# Fitting a Helical Minibinder to a Thioredoxin Domain

A leucine projects from a loop just ahead of a pair of cysteines in the target, a bacterial thioredoxin domain-containing protein. Around it lies a mixed nonpolar and polar surface, the site for a 66-residue minibinder.

Target sequence: MQTSDHVFPEWDVSRWFNTDHALRLADLRGQVVLVEAFQMLCPGCVSYALPMARKVHQLFGAQGVAVIGLHTVFEHHSAMQPHALEVFLHEYQIRFPVGVDAPLEGSTTPTTMARWQLQGTPSTLLIDKAGRLRAHHFGSIDELQLGVVLGQLLSEGVPSGDAAPLPGAASSSACGEQACAAPGASKPS

Starting binder sequence: QDEEIRKLQMEIIDVLKEMKNSKNPRLREYYKRYVKFFKFFVKNEADVEVYKDLLELFRKILKSFQ

Predicted complex (target, then binder):
Amino acid sequence: MQTSDHVFPEWDVSRWFNTDHALRLADLRGQVVLVEAFQMLCPGCVSYALPMARKVHQLFGAQGVAVIGLHTVFEHHSAMQPHALEVFLHEYQIRFPVGVDAPLEGSTTPTTMARWQLQGTPSTLLIDKAGRLRAHHFGSIDELQLGVVLGQLLSEGVPSGDAAPLPGAASSSACGEQACAAPGASKPS
Amino acid sequence: QDEEIRKLQMEIIDVLKEMKNSKNPRLREYYKRYVKFFKFFVKNEADVEVYKDLLELFRKILKSFQ
Repeated sequence: MQTSDHVFPEWDVSRWFNTDHALRLADLRGQVVLVEAFQMLCPGCVSYALPMARKVHQLFGAQGVAVIGLHTVFEHHSAMQPHALEVFLHEYQIRFPVGVDAPLEGSTTPTTMARWQLQGTPSTLLIDKAGRLRAHHFGSIDELQLGVVLGQLLSEGVPSGDAAPLPGAASSSACGEQACAAPGASKPS
Repeated sequence: QDEEIRKLQMEIIDVLKEMKNSKNPRLREYYKRYVKFFKFFVKNEADVEVYKDLLELFRKILKSFQ
């Protein structure tokens, strides 16, 4: 879906930490939102993504970036229950709000992960001041490039801001290294 | 059930010792964090499924550096 005209769908969170009330993306309009989807025992989350998210929270929070952690457990469920997450957040000094992705009946994949089609953890999503998805990345992110994109999104004062590439432009990049093949089609060499 | 938990705990301790004594500083860093979680679960008398999940995870982490 081209998302420049559409607000990004809400998360489904069963429990919140580090906030006085349940948060909705709709409540964050006017702010740039960075969502960090993570699992507390995921090595990449611990080594790269959460330290990055903490830096963004510290450096950009007063400038209008809301950092939200989403604990979206799709494996090793017994070891990553909310009571263990609470201890983890304290030990790792995570102070931004964190929501527990709501379980999805009959699935090992929780509700928001399925809704947002996350590939795994860590995943970073950037949502602009109007609530539109502007970036979605699975894996580690270059922090300098992230800072540039955040600055662009923060500078937007009108609905038609051009801080990031158009969603269609990202689609057209399918002709890059991976060739111009439809999903699941054979690639030209 | 209690005997199975004790066996799993001992296996986890062995994997954690291997992380602790590793020449790789990233594994030693993971040891520091994961030993705290292991102690938390032992103190709170976690059930057998928690220890199965921990052992599987810790073995995967250790193997990824070999």

Every complex described here is a model, and every binding outcome is a prediction drawn from such models rather than a measurement.

At the start, the binder's Tyr34 and Phe37 on helix 2 and Leu57 on helix 3 meet that leucine, target Leu41. Helix 2 also runs along the target helix spanning His83 to Tyr92, while helix 3 crosses target His76, Ser78 and Ala79. Each round makes one or more replacements in the incumbent, the best design so far, and is judged against it.

## Around target Ser78 and Leu41

In round 1, changing binder Val50 to Ile reduces predicted binding. The valine, on helix 3, rests against target Ser78 and Ala79. Isoleucine adds only a methylene group, so space may be tight, but the variant cannot be placed reliably enough to confirm this. Valine stays.

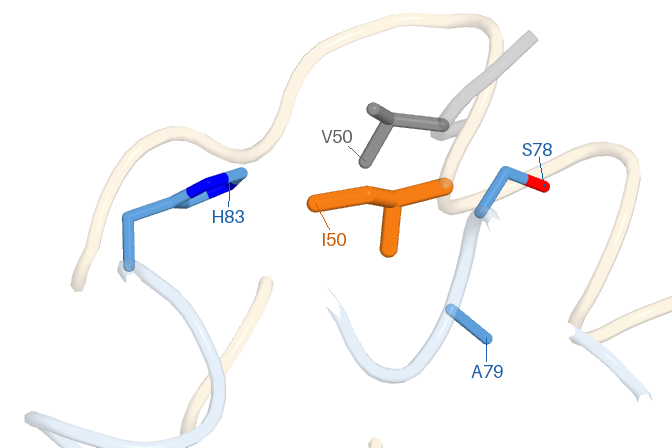
Binder Val50 to Ile near target Ser78, Ala79 and His83, with the old side chain gray, the new one orange and the target's residues blue. Throughout, dashed lines are the polar contacts of just the one model drawn; a bond that most other predictions lack is treated as absent in the text.

As for Phe37 to Val in round 2, the design is predicted to bind worse. The binder's ring lies among target Met40, Leu41 and Phe88. No dependable structure emerges for the variant, but a short, branched valine probably cannot fill this hydrophobic patch. The incumbent stands.

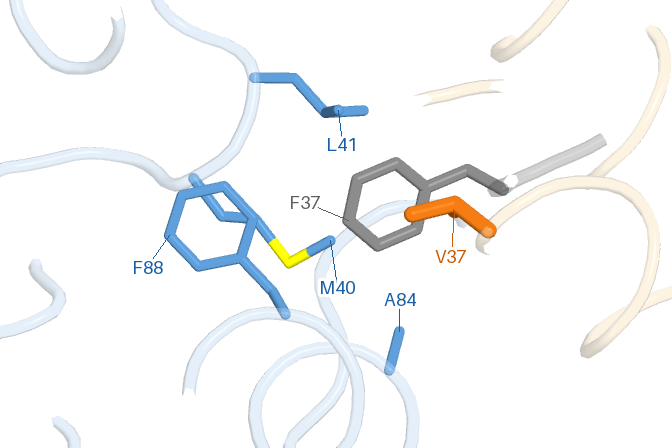
Binder Phe37 to Val among target Met40, Leu41, Ala84 and Phe88.

Round 3 changes Glu49 to Tyr: essentially no change in predicted binding. This helix 3 glutamate only grazes target Ser78, so it may have little to lose. The tyrosine's placement is uncertain, and the replacement is dropped.

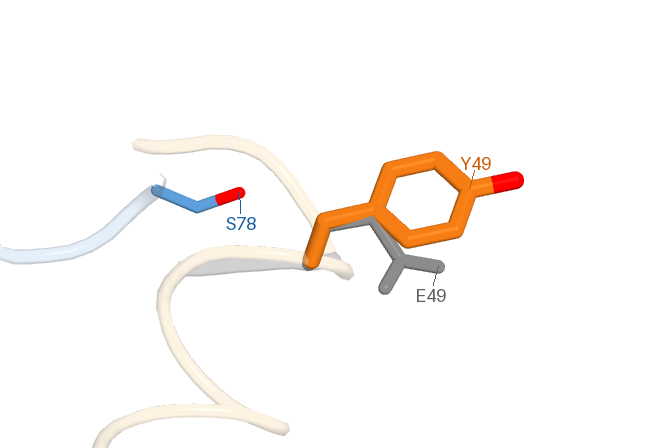
Binder Glu49 to Tyr beside target Ser78.

## The face of helix 2 and its neighbors

Under the replacements of round 4, Tyr30 to Leu, Lys39 to Arg and Phe40 to Tyr, the modeled interface becomes far stronger. Binder Leu30 gives up a hydrogen bond to target Ser47, keeps contact with Pro43 and adds Val46. Binder Tyr40 preserves the ring's packing against target His83, Ala84 and Val87 and gains a hydrogen bond to His83, as its hydroxyl allows. Neither side chain at binder position 39 steadily touches the target.

Elsewhere, the backbone of binder Val50 gains a hydrogen bond to target Ser78, and binder Lys60 forms a salt bridge with target Glu75. No replacement can be credited alone, and all three enter the new incumbent.

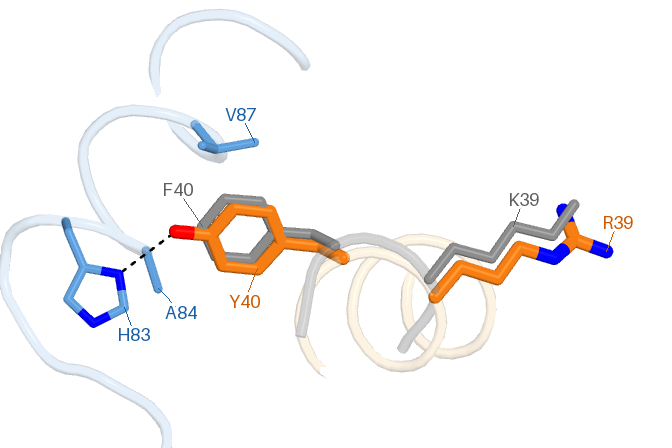
Binder Phe40 to Tyr and Lys39 to Arg, with target His83, Ala84 and Val87.

With Arg33 to Gly, Phe37 to Met and Leu57 to Thr in round 5, predicted binding suffers greatly. The binder's arginine lies against target Val46 and Tyr92, whereas glycine scarcely reaches Tyr92. Methionine keeps target Phe88 but loses Met40 and Val87. Threonine retains the leucine's partners and adds a hydrogen bond to target His76, yet the bonds from binder Tyr40 and Val50 disappear. Reduced packing and glycine's tendency to loosen helices are plausible causes. Nothing is kept.

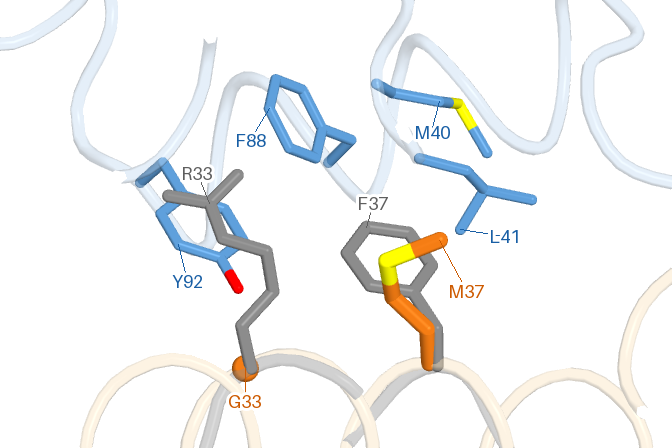
Binder Phe37 to Met and Arg33 to Gly near target Met40, Leu41, Phe88 and Tyr92, with the old binder laid onto the new pose.

What Arg26 to Glu, Phe37 to His and Leu57 to Gln do in round 6 is sharply reduce predicted binding. Binder position 26 makes only glancing contact either way. Histidine touches target Met40 and Leu41 but loses Val87 and Phe88. Glutamine trades packing on target Leu41 for hydrogen bonds to its backbone and to His76, and binder Tyr40 no longer packs against target His83. Polar groups seem poor substitutes in this nonpolar center, and the incumbent remains.

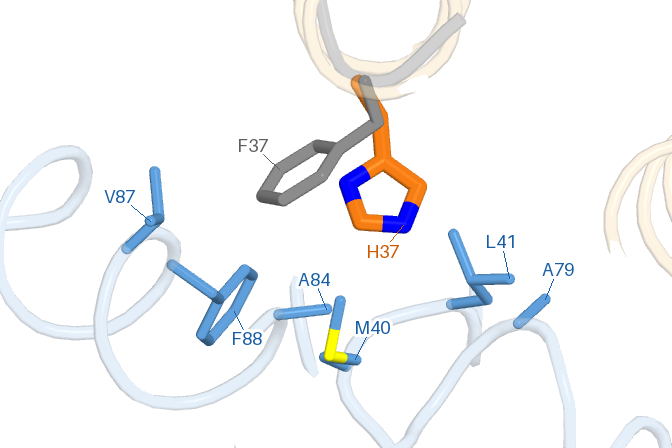
Binder Phe37 to His among target Met40, Leu41, Val87 and Phe88.

## The edge by target Pro43 and Val46

As for Ile61 to Val in round 7, the design ends up binding better in the prediction. Both side chains reach from helix 3 to target Pro43, so the contacts do not explain the gain. The smaller nonpolar group may simply fit more comfortably. Val61 is carried forward.

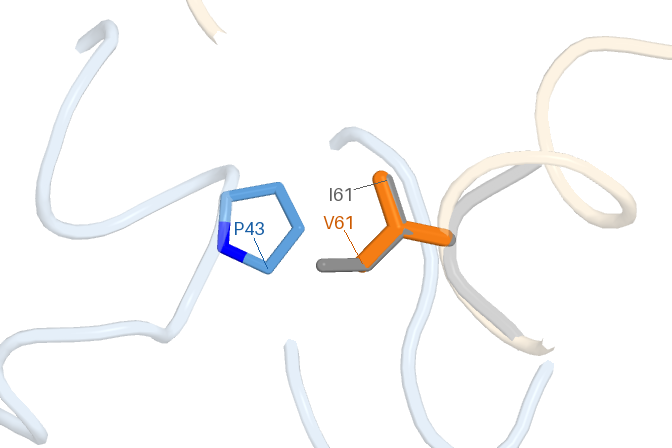
Binder Ile61 to Val beside target Pro43, with the old binder laid onto the new pose.

Round 8 changes Glu29 to Phe: predicted binding stays about level. The glutamate, on helix 2, has no lasting target partner, while the ring settles against target Val46 and Ser47. Binder Phe37 also picks up target Tyr92. Added contact need not mean added affinity, and the incumbent keeps Glu29.

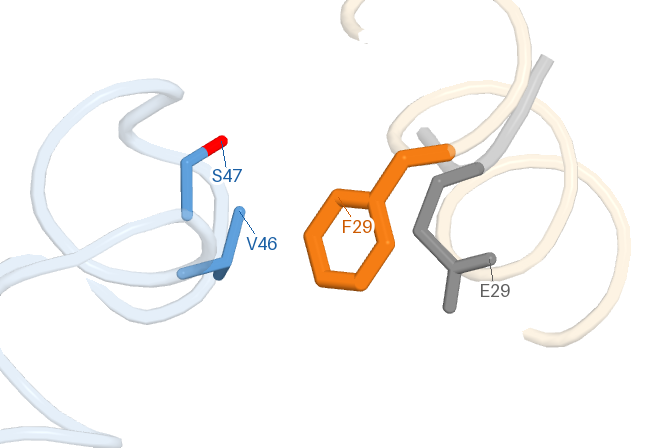
Binder Glu29 to Phe beside target Val46 and Ser47.

Under Arg26 to Leu, Glu29 to Phe and Ser64 to Lys in round 9, the interface is expected to become stronger. Binder Leu26 exchanges the arginine's hydrogen bond to target Tyr48 and salt bridge with Glu177 for packing against Gln178. Binder Phe29 again covers target Val46 and Ser47. Binder Lys64 hydrogen-bonds to the backbone of target Glu177, a residue the serine only brushes, and binder Phe65 gains target Pro43 and Gln178.

Since Phe29 alone makes little difference, the gain presumably requires at least one of its companions. All three join the incumbent.

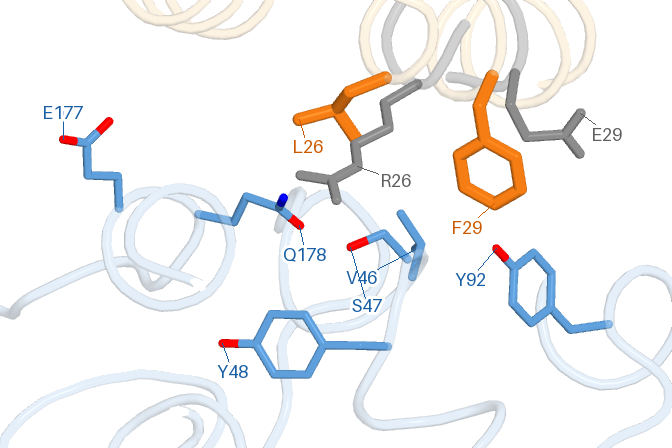
Binder Arg26 to Leu and Glu29 to Phe, with target Val46, Ser47, Tyr48, Glu177 and Gln178.

## Helix 3 across target His76 to Ala79

On the matter of Asp53 to His and Glu56 to Asp, in round 10, predicted binding suffers badly. Both original binder residues lean on target His76, and the aspartate also hydrogen-bonds to the backbone and side chain of target Ser78. A bulkier, largely neutral histidine probably cannot reproduce that arrangement. However, the variant has no trustworthy pose, and shortening residue 56 may also matter. Both replacements are discarded.

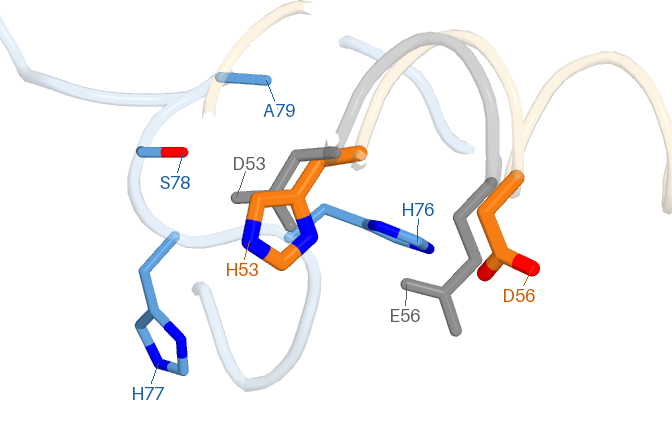
Binder Asp53 to His and Glu56 to Asp, with target His76, His77, Ser78 and Ala79.

In round 11, Tyr34 to Trp, Val50 to Arg and Asp53 to Ser together cut predicted binding steeply. Tryptophan lacks the hydroxyl available for the tyrosine's hydrogen bond to the target Leu41 backbone. Beside target Ser78, a long cation replaces the compact valine, and serine removes the aspartate's carboxylate. Any of these could be responsible, since the new complex is too uncertain to inspect. The incumbent holds.

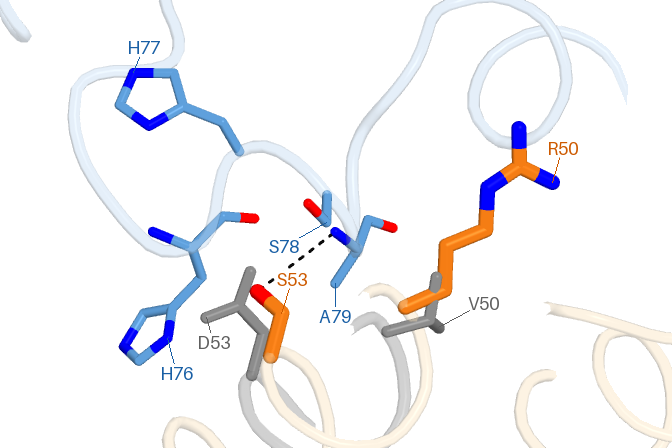
Binder Asp53 to Ser and Val50 to Arg, with target His76, His77, Ser78 and Ala79.

As for Phe29 to Ile, Leu54 to Phe and Val61 to Ser in round 12, the design is computed to bind far worse. Binder Ile29 loses target Val46 and Ser47, and binder Ser61 hardly reaches target Pro43. The ring at 54 keeps target Ala79 and adds Leu41, but binder Tyr40 loses packing on target His83 and Ala84, and binder Phe41 leaves target Ala79. The larger ring may displace its neighbors, although its effect is not isolated. None is retained.

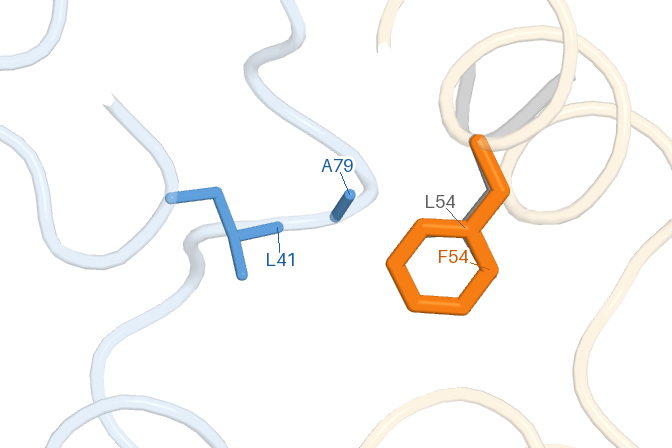
Binder Leu54 to Phe beside target Leu41 and Ala79.

Round 13 combines Glu49 to Asp, Leu57 to Phe and Lys60 to Gly: no appreciable change in predicted binding. Binder Phe57 keeps target Leu41 and His76 and adds Pro43, while glycine removes a lysine that here only skims target Glu75 and His76. The binder backbone at 49 and 50 loses its hydrogen bonds to target Ser78, and binder Tyr34 shifts its bond from the backbone of target Leu41 to that of Met40. Gains and losses may cancel, and the incumbent stays.

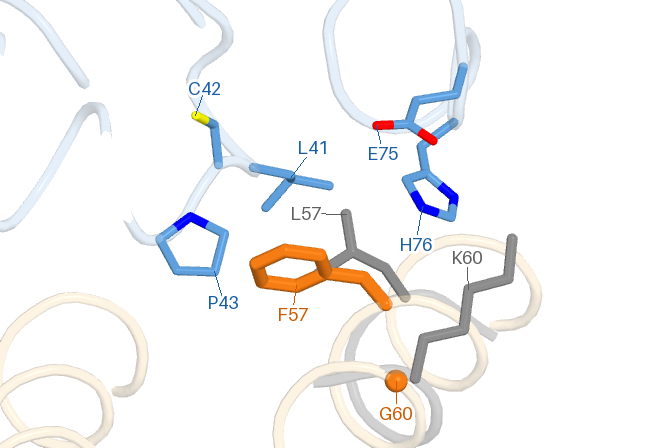
Binder Leu57 to Phe and Lys60 to Gly, with target Leu41, Pro43, Glu75 and His76.

## From target Ala79 to Tyr92

Under Phe37 to Met, Glu49 to Ser and Phe65 to Tyr in round 14, the modeled interface becomes neither clearly stronger nor weaker. Binder Met37 covers target Met40, Val87 and Phe88, as the ring does, plus Ala84. Binder Ser49 hydrogen-bonds to target Ser78, and binder Tyr65 keeps only target Pro43. The salt bridge from binder Lys36 to target Glu91 is lost.

Methionine thus seems tolerable in this setting, which suggests that the loss in round 5 depends on the replacements accompanying it there. The incumbent is unchanged.

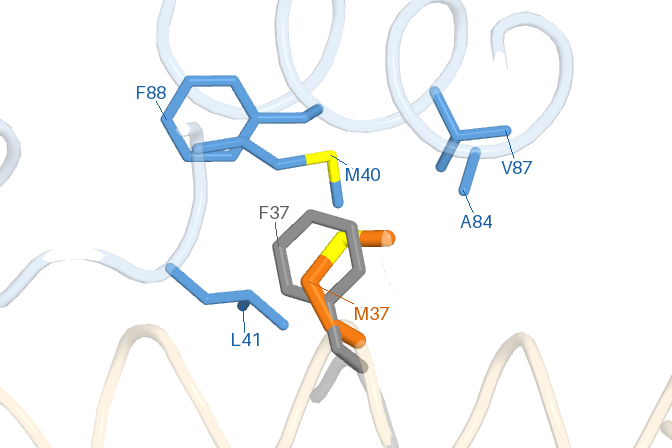
Binder Phe37 to Met among target Met40, Leu41, Ala84, Val87 and Phe88.

With Arg33 to Val and Phe41 to Tyr in round 15, predicted binding improves. Binder Val33 maintains contact with target Tyr92 using a compact, uncharged side chain. Binder Tyr41 gives up target Ala84 but stays against Ala79 and hydrogen-bonds to its backbone. As at position 40, a hydroxyl adds a polar link to an already packed ring, although either replacement could supply the gain. Both enter the incumbent.

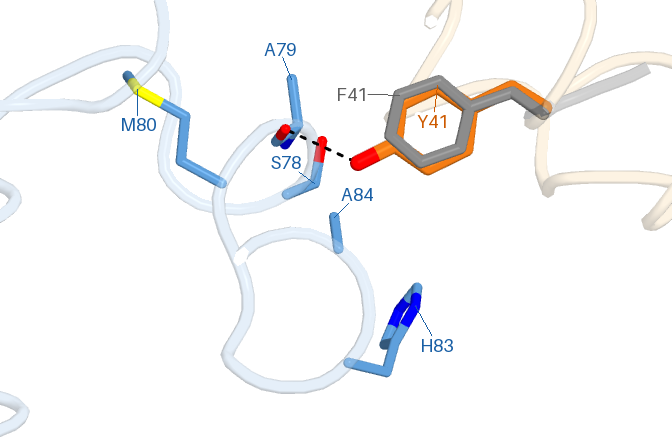
Binder Phe41 to Tyr near target Ser78, Ala79, Met80, His83 and Ala84.

What Val33 to Tyr and Phe37 to Val do in round 16 is reduce predicted binding. Binder Tyr33 leaves target Tyr92 for Met40, Leu41, Val46 and Phe88, and hydrogen-bonds to the Met40 backbone. Binder Val37 keeps target Leu41 but loses Met40, Val87 and Phe88. The result agrees with round 2 and suggests that a ring one helical turn away cannot make up for a small residue at 37. Neither replacement is kept.

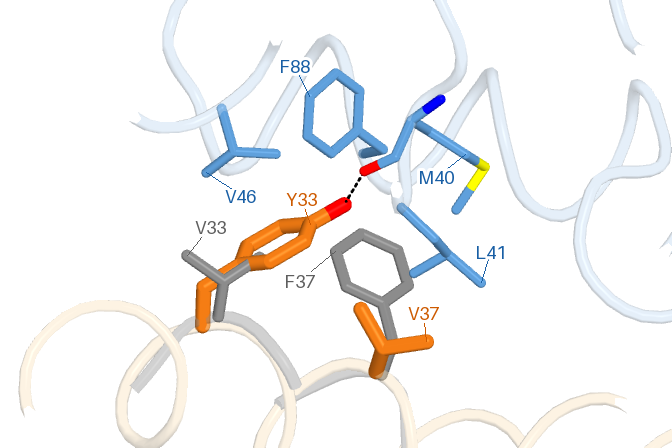
Binder Val33 to Tyr and Phe37 to Val near target Met40, Leu41, Val46 and Phe88, with the old binder laid onto the new pose.

## The whole interface

The best design is the incumbent from round 15, predicted to bind far better than the start through a confidently modeled interface. It carries Leu26, Phe29, Leu30, Val33, Arg39, Tyr40, Tyr41, Val61 and Lys64.

Final binder sequence: QDEEIRKLQMEIIDVLKEMKNSKNPLLRFLYKVYVKFFRYYVKNEADVEVYKDLLELFRKVLKKFQ

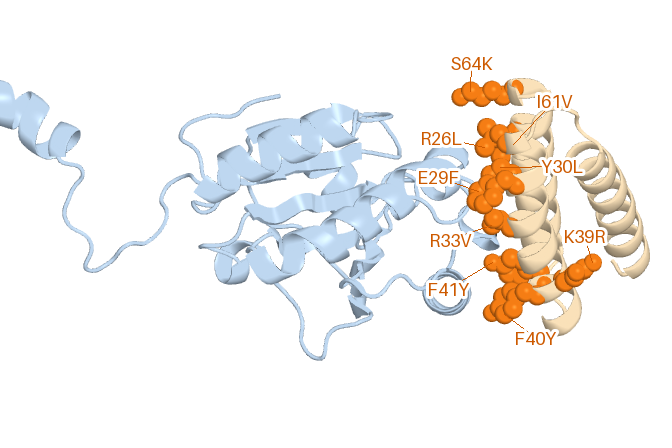
The final complex, with the target pale blue, the binder pale orange and the side chains that differ from the start as orange spheres.

The predictions favor a hydrophobic center around target Met40, Leu41, Val87 and Phe88. Binder position 37 suits a large nonpolar side chain, phenylalanine or possibly methionine, and 57 suits leucine or possibly phenylalanine. Around this center, binder Tyr34, Tyr40 and Tyr41 combine packing with hydrogen bonds to target Leu41, His83 and Ala79, respectively. Target Ser78 is best met by the binder's compact Val50 and hydrogen-bonding Asp53, and target Pro43 by modest nonpolar groups such as binder Val61 and Leu30.

The predictions most directly disfavor valine at binder position 37 and isoleucine at 50. Combined replacements also argue, less conclusively, against polar residues at 37, 57 or 61, glycine at 33, extra bulk at 54 and the loss of Asp53. Overall, they favor new hydrogen bonds where the existing nonpolar packing largely survives.